# Side-chain requirements of an antibody Fv designed against ribosomal protein bS1c

The target was small ribosomal subunit protein bS1c (rps1) from *Porphyra purpurea*.

Target sequence: MTKNNESFTHRNFAAVLQKYKYDLNLGDIVAGTIFSFELNGVLVDIGTPVSAYLPIQEVSSNQELNNFNSLNINDTREFFLLDYNVESRQLILSIRRLEYIRAWKRIRQLLAEDSLLDVRIKGFNKGGMIVNLEGISGFVPNSHLNNFSKNTSSTNKFIKLKLLNVEEKSNNLILSHRRALIAQASSNLIVGNIIEGVINQITPYGLFIKAGNLKGLVHISEINVKQVERIPSQFKIGDTIKAVIIHVDKKQGRLSLSMKHLK

Starting Fv, with VH and VL each numbered sequentially: VH: QVQLVESGGGVVQPGRSLRLSCAASGFTFSEYAMYWVRQAPGKGLEWVALIWYDGEYKYYADSVKGRFTISRDNSKNTLYLQMNSLRTEDTAVYYCAKDFYWDFWENPGAFDIWGQGTLVTVSS VL: QSALTQPASVSGSPGQSITISCTGTSSDVGDYNYVSWYQQHPGKAPKLMIYDVDDRPSGVSNRFSGSKSGNTASLTISGLQSEDEADYYCSSYKDRIYWVFGGGTKLTVL

Predicted complex (target, then binder):
């Protein structure tokens, strides 16, 4: 007698639509025309006799924009077919889910095209810069900021970035300013050319050199350091040095320099 | 979830060779420097080797230089340690570890996440 | 052989603070700020507690703090708890590209 009712929307959805001779499935993107506003949602005509409903929570991924101000009666637009509500006998639509799907499709395309992006700065933490791209939070590690000054006056300003890694499951984007800067400068970065820069950081494995907004590494194997001297005793942060470009890694955004090839 | 799993440990005679592997998951392996660190039974930690994210630079402790080779295969998310000419003093648990910073190039890090280790016993 | 010197053991009572020292040279602890601290319980892998002298990774209690002065780095554990009983190691980068560890300190909570 009693039927299993926990899966009505999955088991009976096709049967309901076949009764009315429509070829729709959950997960489809459908066109619909808004015809009525209710207290907690919007009624939409999708061309079927089955009622379609857009709940207010499904209007936008930004909860502050979950209102009807962006929607007009008789507007035609696309919706995501989210579910079927057995109690109300309504198809449940979503704009929020549609925005999410399209944002991630766009992000994957930007990654594949290796696009140079202008991205809004949201803030900073100890590990780097926080940004927003297509409504999704992204992160720029400190090592990928080069000489960019981290301060609150930069919030809401734009920075040139490239996508490095995306993970939809964790809703995570990793971006790089360093790679963007190298890409913009690549026609002028010629192996064998000499650049002049200022020592920005001294490490046990080499010297980081600031040349304008670019940063390069002189690896210790490319420095003439006396065997018994400590690196900081021979070089000081702030010293101006000349170095030869020996490698440009456009994919990693790295500029490799040598002090051994100078005259 | 970041995970490192070492394998390849065992009992070998002095002078023989052994190859350790470390399978990585839960992070972008090709962006991190990787380490081998060992610990003799009842003793402290000893750094063994370091390899940069792309394998371009490799560094070794003096105690293993010339005998051990660190390598990586970024397409398989796997770190290796080839140990040749093994000695009794190489007996230890061998850990692989991931560097803390996403990009070792500018910010030397720390031994962030460690595997559980694999025991190598060198005895006659 | 370790290049960094730590006391072999320290002890303290629950609720107290203790400090573990790590003395290196100018070519590691002195010249650079790449000191890290590791906690190791028996039979377990080490866990990173402090990096870059005084920074804590996500998930490490603020009872753990780091500092340095000259060639000596220090790990301070405040509000000692029984689970803090473990071996503690310091580590530093050193000139010419290698890591060194301290010999380790056994912390006993009385």

All structures and binding outcomes described here were computed rather than measured.

## CDR-L3 and the acidic side chains of VH

The first edit, VL Ile97Ser in CDR-L3, was predicted to make the Fv bind the target better. The isoleucine had rested against target Tyr205 and Ile220, whereas the serine formed a main-chain hydrogen bond with the backbone of target Pro204. Elsewhere, VH Asp54 gained a salt bridge to target Arg254 and VH Phe104 settled against target Tyr205, although VH Asp103 lost its packing with target Ser143. Because the bond to Pro204 did not involve the serine hydroxyl, the benefit may have come from a smaller side chain letting the loop approach more closely. The edit was carried forward.

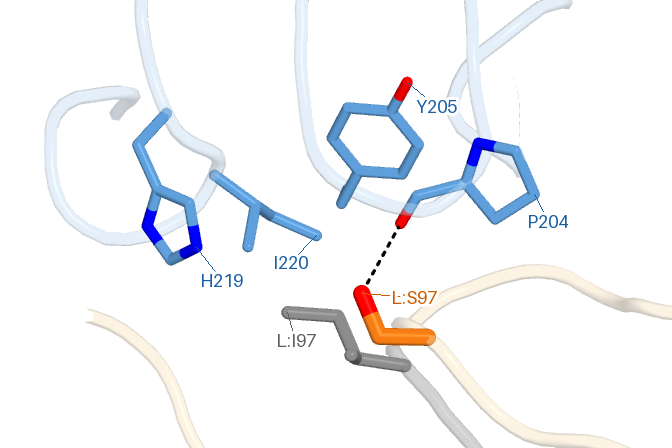
VL Ile97Ser, with the old side chain in gray, the new one in orange, and target Pro204, Tyr205, His219 and Ile220 in blue. Dashes in these pictures mark polar contacts in a single prediction; some don't hold up in repeat predictions, and the text doesn't count them.

VH Asp103Leu, in CDR-H3, greatly weakened the predicted interaction and was discarded. The aspartate had formed hydrogen bonds with target Ser143 and His144 and a salt bridge with target Arg178. With leucine, the Fv could not be placed reliably on the target. Leucine is similar in shape but has neither charge nor side-chain hydrogen bonding, which probably left this polar patch without a partner.

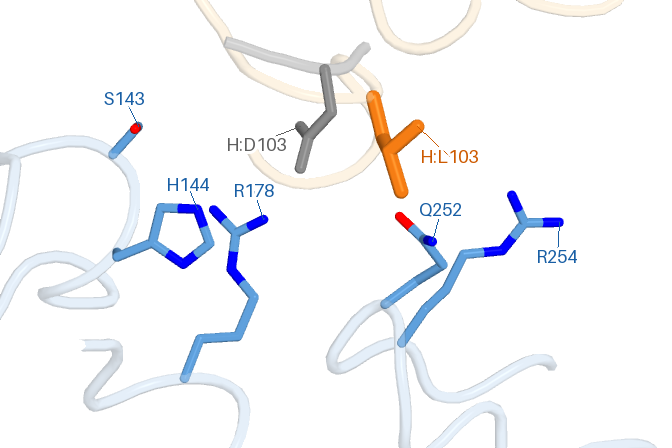
VH Asp103Leu beside target Ser143, His144, Arg178, Gln252 and Arg254.

The VH Glu56Ser variant was compared with the best design so far, and its predicted binding was judged far worse. This CDR-H2 glutamate had made no consistent contact with the target, yet its replacement left the complex without a dependable model. The contacts did not explain the result, although the negative charge may have helped to attract basic target residues. Glutamate was retained.

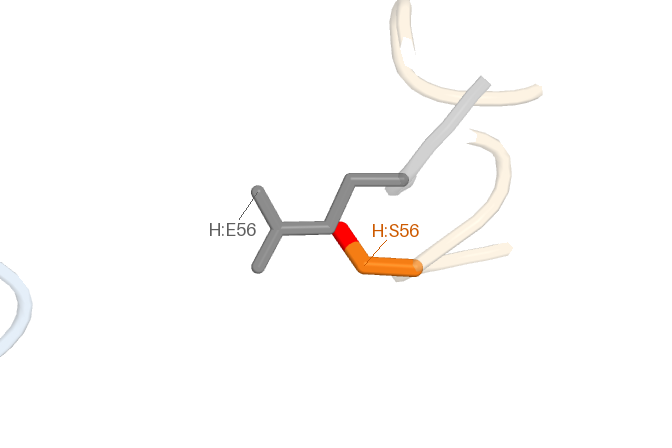
VH Glu56Ser, with no target residue close enough to be drawn.

VH Glu106Tyr, in CDR-H3, was predicted to make the Fv bind far worse and was not kept. In the best design so far, the glutamate had only grazed the target around Ser143, Gln201, Phe208 and Lys215. The tyrosine variant gave no trustworthy bound structure. Loss of the charge near target Lys215, the bulk of the ring, or both could have been responsible.

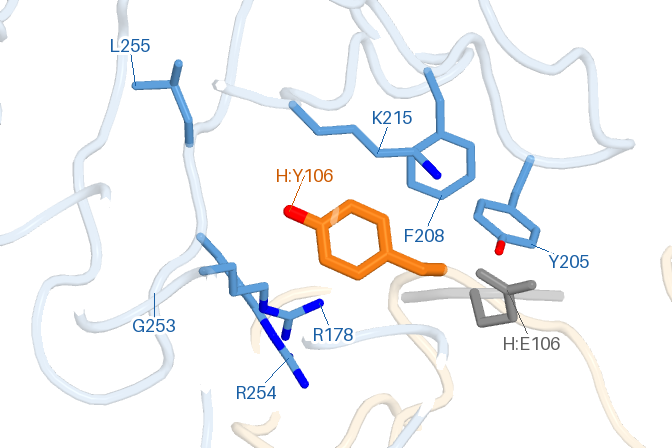
VH Glu106Tyr among target residues including Arg178, Tyr205, Phe208, Lys215 and Arg254.

## CDR-L1 and the middle of CDR-H3

VL Tyr32His sharply weakened the modelled interaction, so the tyrosine stayed. Its ring, projecting from CDR-L1, had lain against target Thr203, Pro204 and Pro232, and no binding mode could be assigned with confidence once it was replaced. Proline rings pair well with aromatic faces, and the smaller, more polar histidine presumably covered this surface less effectively.

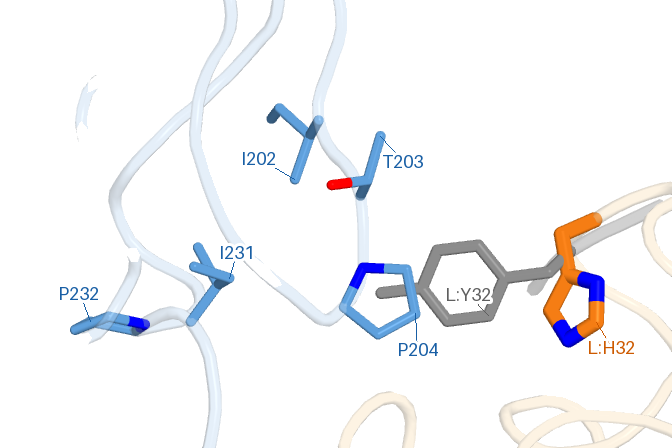
VL Tyr32His beside target Ile202, Thr203, Pro204, Ile231 and Pro232.

Set against the best design so far, the VH Glu106Asp variant was judged better in predicted binding. Where glutamate had made only glancing contact, aspartate packed against target Ser143 and Phe208, formed a backbone hydrogen bond to target Gln201 and made a salt bridge with target Lys215. The neighbouring VH Trp105 also gained contact with that lysine, and VL Ser26 gained a hydrogen bond to target Arg230. The shorter side chain appeared to preserve the charge while fitting the site more closely. This edit joined VL Ile97Ser in the best design so far.

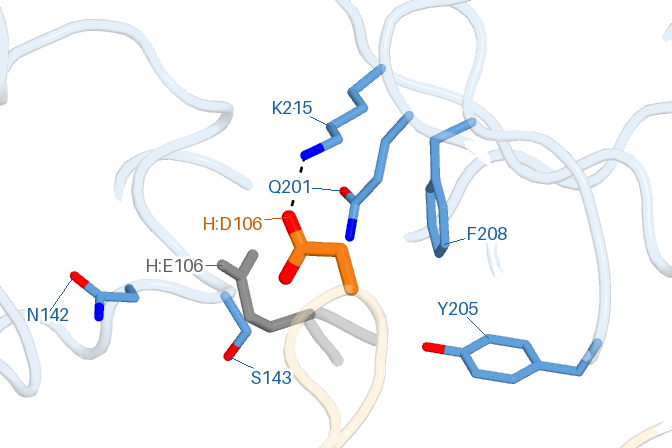
VH Glu106Asp with target Asn142, Ser143, Gln201, Tyr205, Phe208 and Lys215.

VH Trp105Tyr made the Fv bind far worse in the predictions and was rejected. The tryptophan had packed among target Arg178, Phe208, Lys215, Leu217 and Arg254. Tyrosine kept the packing with Leu217 and Arg254 and the backbone hydrogen bond to target Tyr205, and it added hydrogen bonds to target Ser256 and the backbone of Leu255. Nearby contacts also shifted, with target Arg254 exchanging its salt bridge to VH Asp54 for one to VH Asp103. The new polar contacts apparently could not replace the broad indole surface, which suits both aromatic neighbours and the long side chains of arginine and lysine.

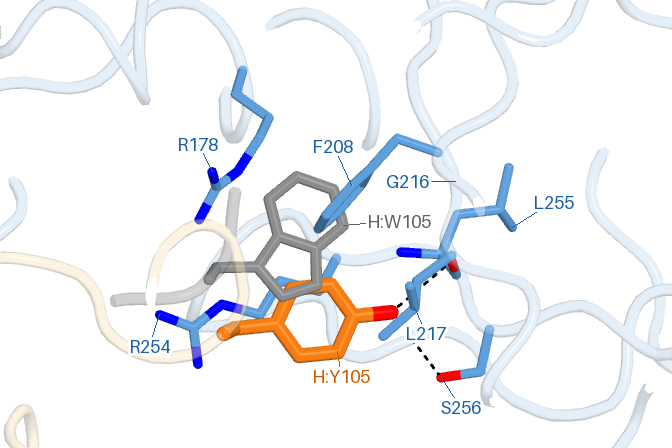
VH Trp105Tyr among target Arg178, Phe208, Gly216, Leu217, Arg254, Leu255 and Ser256.

## CDR-H2, CDR-L2 and CDR-L3

VH Tyr57Arg, in CDR-H2, severely weakened the computed interaction and was dropped. The tyrosine had leaned on target His219, whereas the arginine variant had no well-defined position on the target. The edit removed an aromatic partner for the histidine and added a positive charge against a site rich in basic residues, and either change may have contributed.

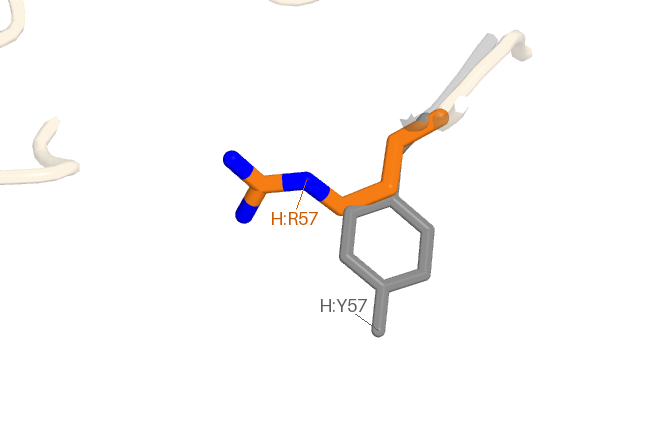
VH Tyr57Arg, with the old binder laid onto the new pose and no target residue close enough to be drawn.

The VL Asp55Gln variant was judged about equivalent to the best design so far in predicted binding, and was not adopted. The CDR-L2 aspartate had packed against target Lys126 and formed a salt bridge with it, while glutamine offered a hydrogen bond instead. VL Tyr32 gained contact with target Ile202, but packing was lost between VH Trp105 and target Lys215 and between VH Asp106 and target Ser143. A neutral polar partner thus seemed sufficient for target Lys126.

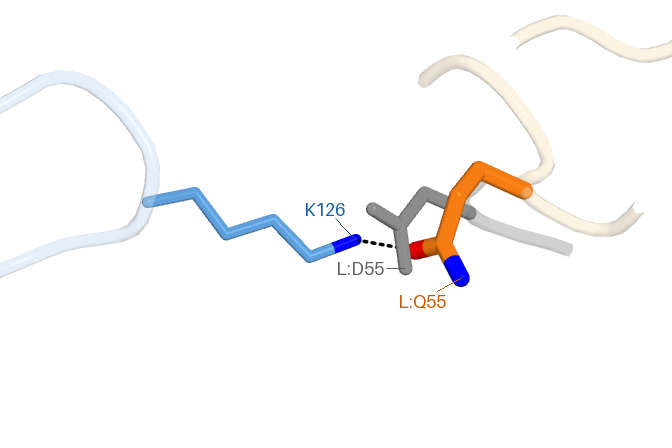
VL Asp55Gln beside target Lys126.

VL Ser97Val was predicted to make the Fv bind worse, and serine was kept. Valine still touched target Tyr205 but lacked the main-chain hydrogen bond to target Pro204. VH Phe104 lost its backbone hydrogen bond to target Tyr205, and VL Ser26 and Ser27 lost contacts with target Arg230, although VL Tyr34 and VH Pro108 made new ones around target Thr203. Valine, like the original isoleucine, is β-branched, and neither made the bond to Pro204, suggesting that branching here hindered the approach of the backbone.

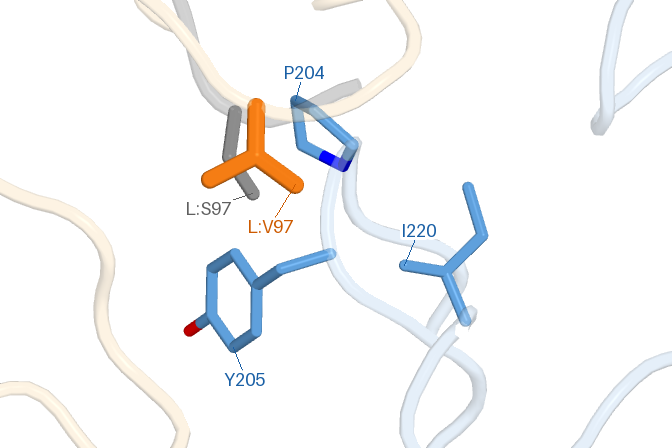
VL Ser97Val with target Pro204, Tyr205 and Ile220.

## Packing around CDR-H3 and CDR-L1

VH Trp102Phe left the predicted interaction essentially unchanged and was not carried forward. This CDR-H3 tryptophan had contacted target Pro141 and Ile174 and made a backbone hydrogen bond to target Ser143. Phenylalanine kept that packing and extended it to target His144 and Leu164, but the backbone bond disappeared, as did the hydrogen bond from VL Ser26 to target Arg230. The gains and losses may have roughly cancelled.

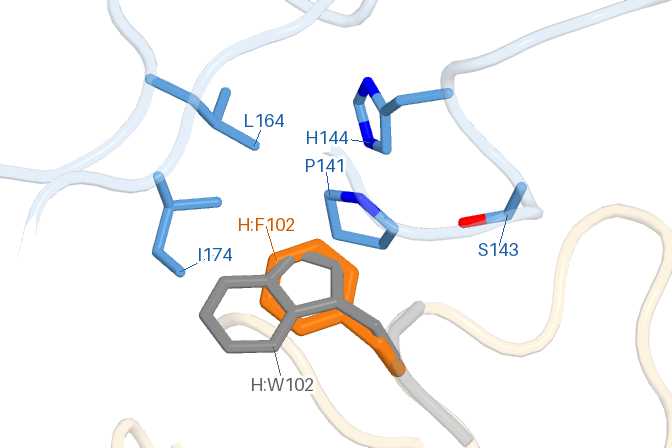
VH Trp102Phe among target Pro141, Ser143, His144, Leu164 and Ile174.

When the VH Trp102Tyr variant was compared with the best design so far, its predicted binding was judged slightly better. Like phenylalanine, tyrosine lay against target Pro141, His144, Leu164 and Ile174, but it also preserved the backbone hydrogen bond to target Ser143. That combination plausibly accounted for the small advantage, since no hydrogen bond from the hydroxyl itself was evident. The edit was incorporated.

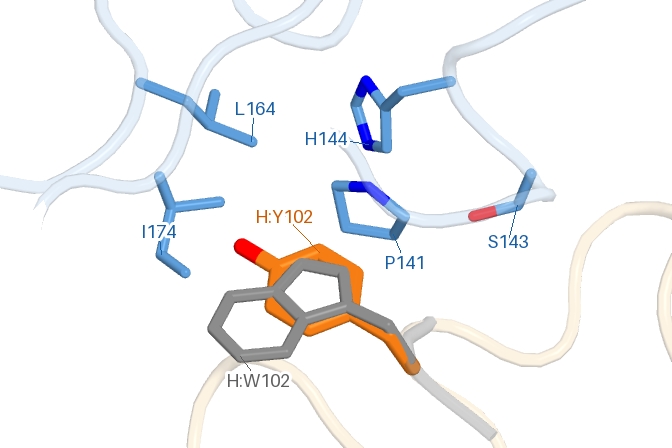
VH Trp102Tyr among target Pro141, Ser143, His144, Leu164 and Ile174.

VH Asp106Glu, which restored the starting residue, made the Fv bind worse in the predictions. Glutamate here retained the salt bridge to target Lys215, the backbone hydrogen bond to target Gln201 and the packing with target Ser143 and Phe208. However, neither it nor VH Trp105 packed against the lysine, and the tryptophan gained contact with target Ser143. VH Tyr102 lost its backbone bond to that serine, and VL Asp95 lost contact with target Arg230. With the charge unchanged, the extra methylene group probably disturbed the seating of the loop. Aspartate was retained.

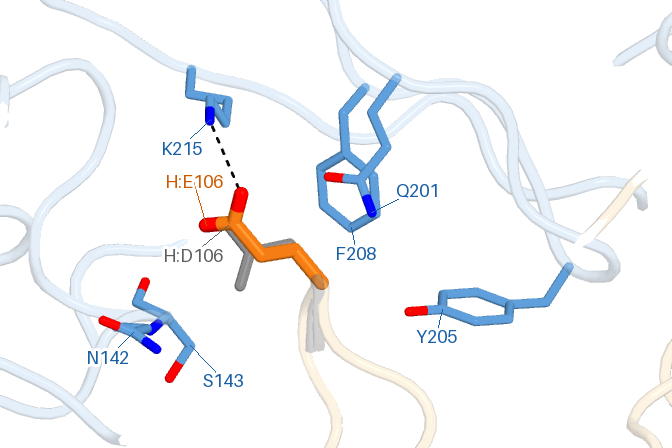
VH Asp106Glu with target Asn142, Ser143, Gln201, Tyr205, Phe208 and Lys215.

VL Tyr34Val, in CDR-L1, greatly weakened the predicted interaction and was set aside. The tyrosine had rested on target Pro204, and the valine variant yielded no reliable arrangement of the complex. Valine was probably too short to reach the proline, although an effect on the shape of the loop could not be excluded.

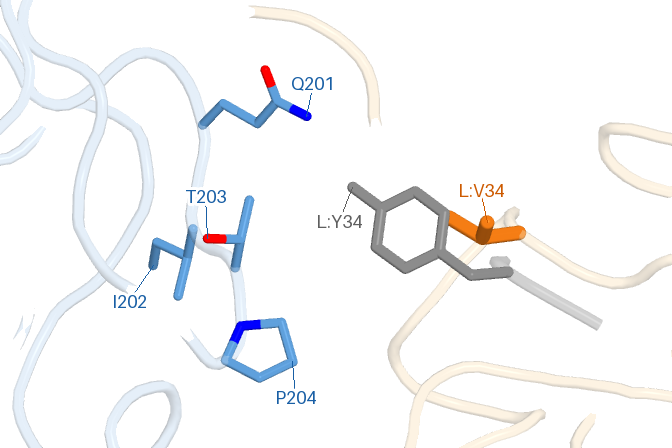
VL Tyr34Val beside target Gln201, Ile202, Thr203 and Pro204.

## The interface as a whole

The best design overall combined VH Trp102Tyr/Glu106Asp with VL Ile97Ser, and its predicted binding was far better than that of the starting Fv.

Final sequence: VH: QVQLVESGGGVVQPGRSLRLSCAASGFTFSEYAMYWVRQAPGKGLEWVALIWYDGEYKYYADSVKGRFTISRDNSKNTLYLQMNSLRTEDTAVYYCAKDFYYDFWDNPGAFDIWGQGTLVTVSS VL: QSALTQPASVSGSPGQSITISCTGTSSDVGDYNYVSWYQQHPGKAPKLMIYDVDDRPSGVSNRFSGSKSGNTASLTISGLQSEDEADYYCSSYKDRSYWVFGGGTKLTVL

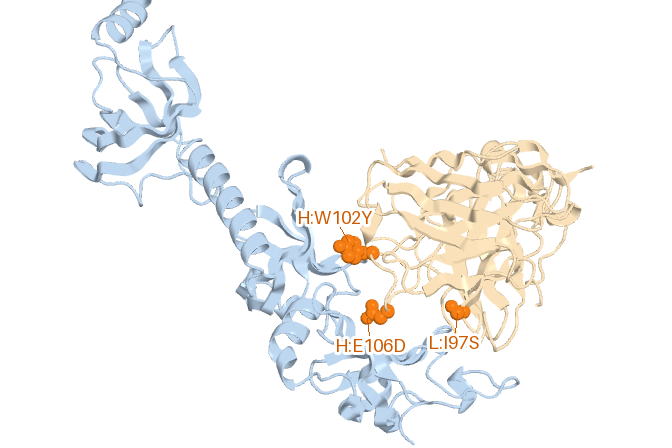
The whole final complex, with the target in pale blue, the Fv in pale orange and the side chains that differ from the start as orange spheres.

The predictions favored a CDR-H3 that combined aromatic and acidic side chains. Tryptophan suited VH 105, against target Phe208, Leu217 and the surrounding basic residues. Aspartate suited VH 103, opposite target Arg178, and VH 106, opposite target Lys215, where it outperformed glutamate. VH 102 accepted each aromatic residue tried, with a slight preference for tyrosine.

Beyond that loop, the predictions favored tyrosines at VL 32 and VL 34 around target Pro204, a small serine at VL 97, tyrosine at VH 57 against target His219, and glutamate at VH 56, which paired with target Arg254 in the final model. VL 55 tolerated either aspartate or glutamine. The predictions disfavored removing the negative charge at VH 56, 103 or 106, placing arginine at VH 57, using a β-branched residue at VL 97, and shrinking the aromatic side chains at VH 105, VL 32 or VL 34.